The starting design was a nanobody (VHH) of 118 residues, and its target was a GerMN domain-containing protein from Actinomadura, possibly represented here by just one domain. The nanobody had no well-defined position on the target, so no starting contacts could be assigned. All structures and binding effects described here came from computational prediction, and none from experiment.

Target sequence: MTGRDELADREHPPNTLYLVREGRLVPVRRPGVEDDRLLVFRQLRSGPTEEERNRGMTSAVPEALKVGFDEAGVRVDASGERPLPRPALAQLACTVTTLPGVKGIEVADGTPDPPAYTCADFPDLR

Starting nanobody sequence: QVQLQESGGGLVQAGGSLRLSCAASGTIFDNYNMGWYRQAPGKERELVAGITVLGGTYYADSVKSRFTISRDNAKNTVYLQMNSLKPEDTAVYYCAARYRTERDSYYWGQGTQVTVSS

In silico complex, binder last:
Amino acid sequence: MTGRDELADREHPPNTLYLVREGRLVPVRRPGVEDDRLLVFRQLRSGPTEEERNRGMTSAVPEALKVGFDEAGVRVDASGERPLPRPALAQLACTVTTLPGVKGIEVADGTPDPPAYTCADFPDLR
Amino acid sequence: QVQLQESGGGLVQAGGSLRLSCAASGTIFDNYNMGWYRQAPGKERELVAGITVLGGTYYADSVKSRFTISRDNAKNTVYLQMNSLKPEDTAVYYCAARYRTERDSYYWGQGTQVTVSS
């Protein structure tokens, strides 16, 4: 055991996010940073690491996706050119359950009151 | 099979307040985004306020800061608190429900008249 690895692990608890493998959501761990609740979404947008990809993991979340927090929780900006695919919605909705107090996502897709999703909406992918 | 019943409309002087209520039945209310729309004579129906199942609220610019939408899931009821009413707020107000993941399918109430006199 090295002191540097132990200190980094202790100071920055890992983030958990959901990728896809064999058509199902699987949790993966990434390094965390204190006071940056949006880091897990940047990690999700980056997609699988080479190691994760070698284990068959994929991601449907677009690299350009914008995610923010508001009074309702996590707001996903999907006003771009294409609707988010169902696996991307599932990855996002289930990843937010790893954040304290966050129950779901609102998807800003050009409607006046955005649709809302929770991890429970995707039993077929769990 | 969502049934919506509005109440609380009436005649009020400018500067006054009203509170609209909308009771929902026939479903699990917790799965519906709720909203209030209004329609004045000769005008198109417009969004006044909306509240999602996650608690996000949305307001038309013309009513922002004066109106407050809220919901009580235990009573299957959505409310619209309307303060500082103006004659241009005169309209029929409709309660609306949309299943949380839908975009375009709304259930509507019968409407309640709000009349603001100068």

Residues are numbered sequentially along each chain, not by an antibody scheme. Each candidate was made from, and compared with, the best design up to that point, called the parent. All substitutions were in the nanobody's binding loops, CDR1 to CDR3.

## Candidate 1: position 55

Phenylalanine in place of Gly55, in CDR2, was predicted to destabilize the complex. The substitution added an aromatic ring and restricted a flexible stretch of backbone, but neither design had a reliable pose from which to read a cause.

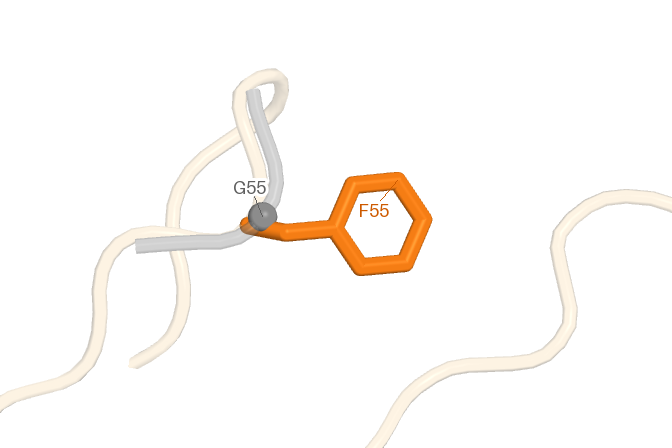
Phenylalanine in place of Gly55, with the old residue gray and the new one orange; target residues, blue in these close-ups, are too distant to appear here. In every panel, a dashed line is a polar contact in that particular model; a bond that most other predictions lack is treated as absent in the text.

## Candidate 2: position 100

With glycine in place of Arg100, in CDR3, computed binding went down. The loop lost a long, positively charged side chain, although the placement remained too uncertain to link this to any contact.

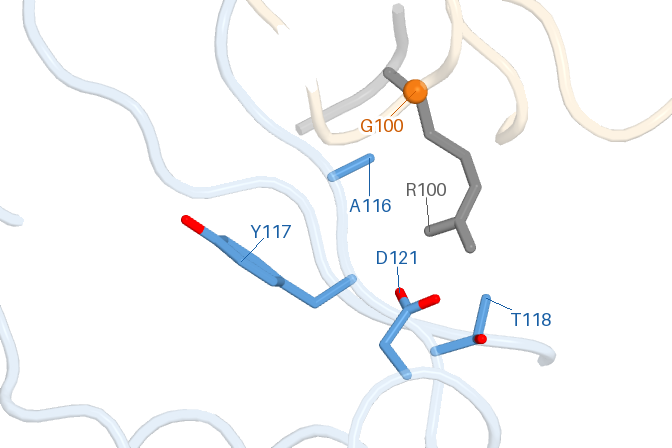
Glycine in place of Arg100, beside target Ala116, Tyr117, Thr118 and Asp121.

## Candidate 3: positions 52 and 100

Histidine in place of Thr52 (CDR2), together with tryptophan in place of Arg100, gave an expected weaker binder. The bulkier rings brought no settled pose, and their effects could not be separated.

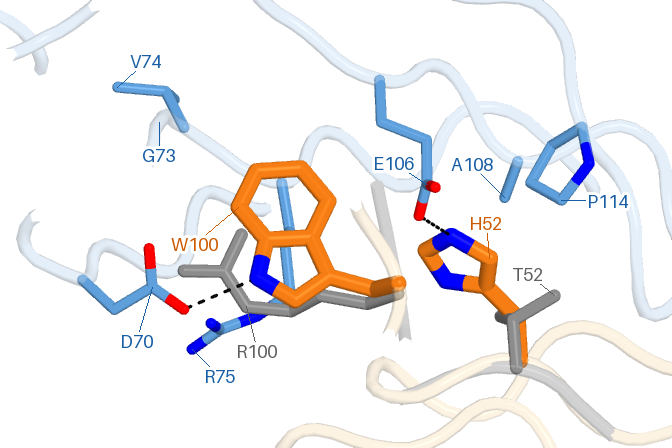
Histidine at 52 and tryptophan at 100, with the parent overlaid on the candidate's pose, near target Asp70, Arg75, Glu106 and Pro114.

## Candidate 4: positions 53, 98 and 106

This candidate carried phenylalanine in place of Val53 in CDR2 and asparagine in place of both Arg98 and Tyr106 in CDR3. Predicted affinity fell. CDR3 had given up a charge and an aromatic ring, but without a dependable pose no one substitution could be blamed.

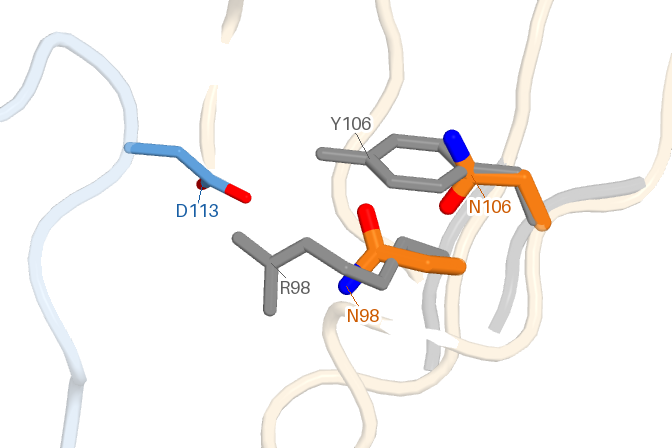
Asparagine in place of Arg98 and Tyr106, with the parent overlaid on the candidate's pose, near target Asp113.

## Candidate 5: positions 54 and 98

Valine in place of both Leu54 (CDR2) and Arg98 was predicted to destabilize the complex. Both side chains became shorter, and the binding position was still unresolved, leaving no contacts to explain the result. The starting design remained the parent.

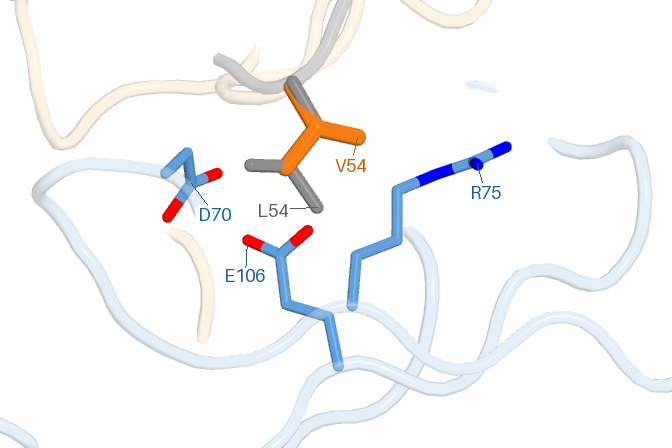
Valine in place of Leu54, with the parent overlaid on the candidate's pose, near target Asp70, Arg75 and Glu106.

## Candidate 6: position 100

With lysine in place of Arg100, predicted affinity rose sharply. The nanobody now adopted a defined pose. Lys100 formed a salt bridge with Asp121, in a target helix, and a hydrogen bond between its own backbone and that of target Ala116, in a loop. Nearby, CDR2 lay against the target strand containing Gly104 to Glu106.

A flexible, positive side chain suited the acidic Asp121, but arginine offers the same charge, so these contacts did not explain why the starting design had fared so differently. This candidate became the parent.

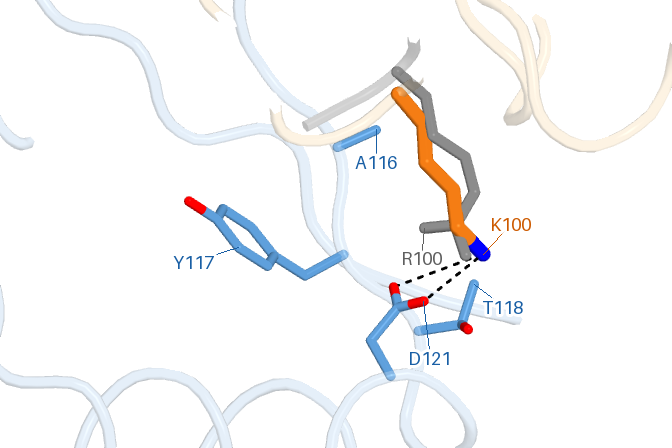
Lysine in place of Arg100, beside target Ala116, Tyr117, Thr118 and Asp121.

## Candidate 7: position 103

Proline in place of Arg103, in CDR3, was expected to make a much weaker binder. The arginine had rested against target Asp109 and Pro115 and formed a salt bridge with Asp109, whereas the proline kept no consistent contact. Losing that charge pair probably mattered in this parent, and proline may also have constrained the loop.

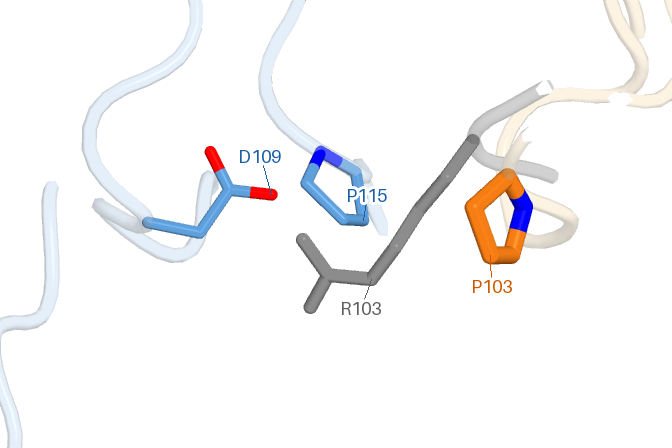
Proline in place of Arg103, beside target Asp109 and Pro115.

## Candidate 8: position 54

Computed binding went down steeply with threonine in place of Leu54. The leucine had nestled against target Lys103, Gly104, Ile105 and Ala116, and the candidate no longer held a defined pose. The shorter, more polar threonine probably could not cover this patch, where the absence of a side chain on Gly104 leaves room for a large hydrophobic group.

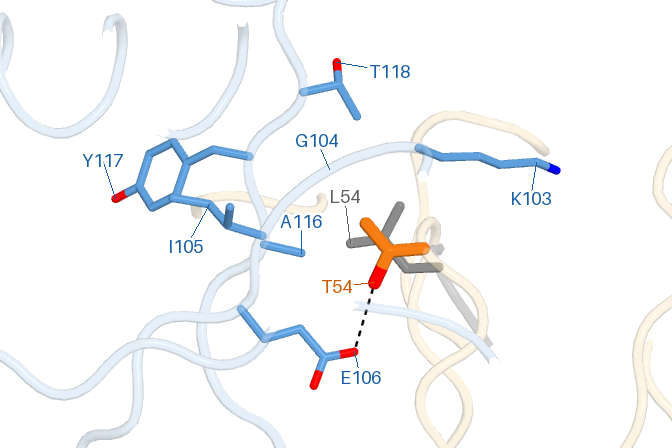
Threonine in place of Leu54, among target Lys103, Gly104, Ile105, Glu106 and Ala116.

## Candidate 9: positions 53, 54 and 55

Leucine in place of Val53, asparagine in place of Leu54 and arginine in place of Gly55 were together predicted to destabilize the complex greatly. In the parent, Val53 had only grazed target Ala116, and Gly55 target Ala72, while Leu54 made the substantial contacts. The candidate's placement was uncertain. A polar residue at 54 was a plausible cause, in keeping with the threonine result, although the neighboring substitutions may have contributed.

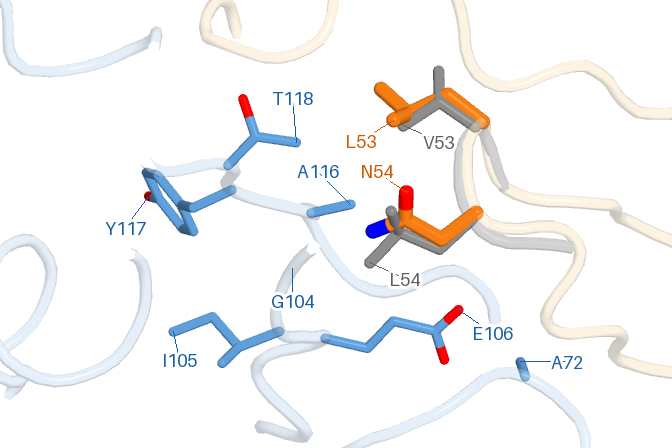
Asparagine at 54 and leucine at 53, overlaid on the parent's pose, near target Ala72, Gly104, Ile105 and Ala116.

## Candidate 10: positions 104 and 105

Glycine in place of Asp104 and asparagine in place of Ser105 left predicted affinity essentially unchanged. Neither CDR3 position engaged the target consistently before or after, which probably explained the tolerance. The substitutions were not carried forward.

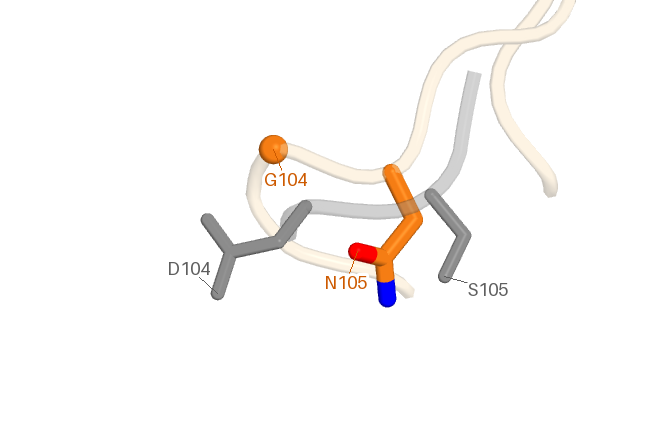
Glycine in place of Asp104 and asparagine in place of Ser105, with no target residue near enough to be shown.

## Candidate 11: positions 53, 56 and 58

Alanine in place of Val53, glutamate in place of Gly56 and isoleucine in place of Tyr58, all in CDR2, gave an expected far weaker binder. The Gly56 backbone and Tyr58 had each hydrogen-bonded to target Glu106, and Tyr58 had also leaned on target Pro114; Val53 had made only marginal contact. The candidate had no reliable pose. A new negative charge near Glu106 and the loss of the tyrosine could each have been harmful, but this candidate could not distinguish them.

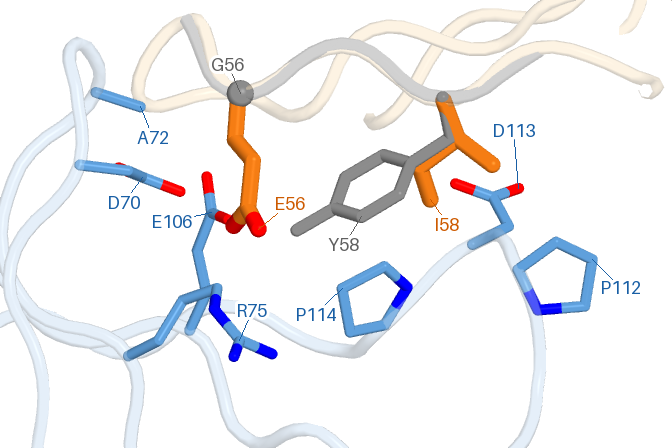
Isoleucine at 58 and glutamate at 56, overlaid on the parent's pose, near target Asp70, Arg75, Glu106 and Pro114.

## Candidate 12: positions 100 and 101

Predicted affinity fell sharply with phenylalanine in place of Lys100 and leucine in place of Thr101. The parent had paired Lys100 with target Asp121 and the Ala116 backbone, and set Thr101 against target Tyr117, whereas the candidate could not be placed with confidence. Phenylalanine cannot form a salt bridge, and earlier candidates lacking a positive charge at 100 had also fared poorly. An effect of the leucine could not be excluded.

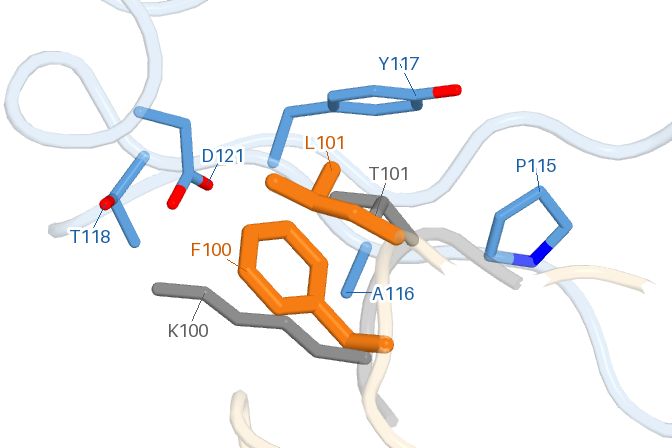
Phenylalanine at 100 and leucine at 101, overlaid on the parent's pose, near target Ala116, Tyr117, Thr118 and Asp121.

## Candidate 13: position 58

Isoleucine in place of Tyr58, this time alone, was predicted to destabilize the complex severely. The defined pose disappeared, and with it the tyrosine's hydrogen bond to target Glu106 and its contact with Pro114. Isoleucine has neither the hydroxyl nor the flat ring that fits well against proline, and either loss may have mattered. This substitution was therefore sufficient for a drop like that of candidate 11.

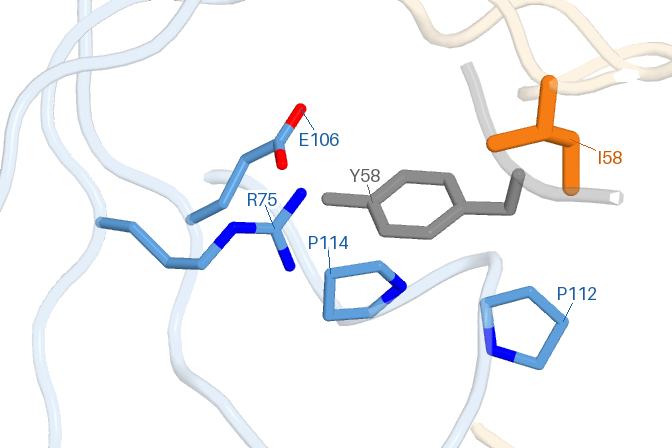
Isoleucine in place of Tyr58, near target Arg75, Glu106, Pro112 and Pro114.

## Candidate 14: positions 52 and 103

With lysine in place of Thr52 and proline in place of Arg103, computed binding went up. Thr52 had touched and hydrogen-bonded to target Glu106; Lys52 kept the contact and formed a salt bridge, despite lying near the like charge of target Arg75. Pro103 only brushed target Asp109 and Pro115, giving up the arginine's salt bridge. Because that proline alone had been strongly unfavorable in the same parent, the gain pointed to Lys52, probably through its pairing with Glu106.

The surrounding contacts also shifted. The nanobody's Gly56 and Tyr58 lost their hydrogen bonds to Glu106, and Tyr58 came to rest against target Asp113. Asn33, in CDR1, switched its hydrogen bond from the target's Pro114 backbone to Asp113, while Arg98 gained one to the Pro114 backbone. This candidate became the parent, with both substitutions retained.

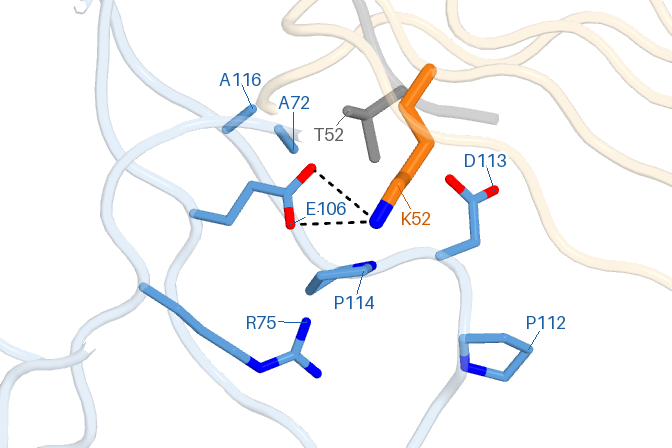
Lysine in place of Thr52, near target Ala72, Arg75, Glu106, Asp113 and Pro114.

## Candidate 15: positions 30, 54 and 100

Serine in place of Asp30 (CDR1), phenylalanine in place of Leu54 and arginine in place of Lys100 were together predicted to stabilize the complex. Position 30 made no lasting contact in either form. Phe54 retained the leucine's contacts with target Ala72, Lys103, Gly104, Ile105 and Ala116, extended them to Gly73, Glu106 and Thr118, and formed a main-chain hydrogen bond with the Ala72 backbone.

Arg100, the original residue, preserved the Asp121 salt bridge and the backbone pairing with Ala116. It added a further hydrogen bond to that backbone but lost the lysine's packing against Ala116 and Thr118. Elsewhere, Lys52 gained a salt bridge to target Asp70. Broader coverage by the phenylalanine ring was a plausible source of the gain, although no substitution was isolated. All three were kept.

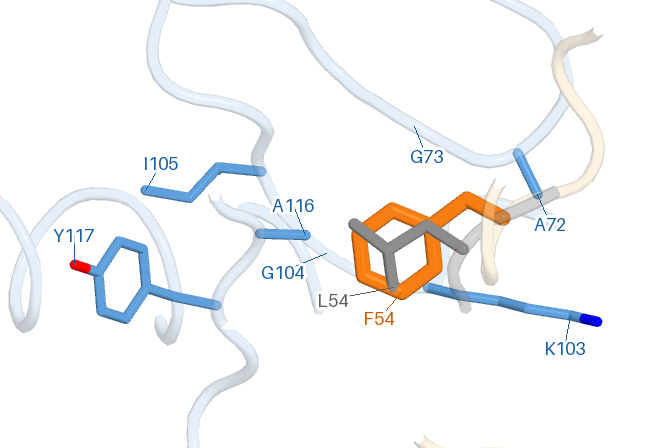
Phenylalanine in place of Leu54, among target Ala72, Gly73, Lys103, Gly104, Ile105 and Ala116.

## The resulting design

Candidate 15 was the best design overall, with a confidently modelled interface, and was expected to be a much stronger binder than the start. It differed from the starting sequence by Ser30, Lys52, Phe54 and Pro103.

Final nanobody sequence: QVQLQESGGGLVQAGGSLRLSCAASGTIFSNYNMGWYRQAPGKERELVAGIKVFGGTYYADSVKSRFTISRDNAKNTVYLQMNSLKPEDTAVYYCAARYRTEPDSYYWGQGTQVTVSS

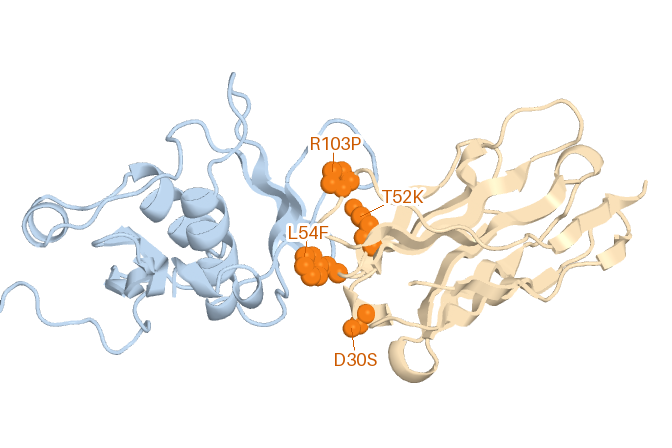
The whole complex, with the target pale blue, the nanobody pale orange and the side chains that differ from the start as orange spheres.

The predictions favored a binder that met the target's acidic residues with positive charges and covered the patch around Gly104 with a large hydrophobic side chain. In CDR2, this meant lysine at 52, pairing with target Asp70 and Glu106; leucine or phenylalanine at 54; and tyrosine at 58, lying against target Pro112 and Asp113. In CDR3, position 100 called for a positive residue facing target Asp121, with its backbone bonded to Ala116. Lysine was preferred there in the starting sequence, but arginine served in the final one. Thr101 rested on target Tyr117, and the nanobody's Asn33, Arg98 and Tyr106 converged on target Asp113, although none of these was tested alone.

The predictions disfavored smaller or polar residues at 54, isoleucine at 58, uncharged residues at 100, and proline at 103 unless Lys52 accompanied it. Positions 30, 104 and 105 of the nanobody lay outside the stable contacts and appeared to offer the most freedom.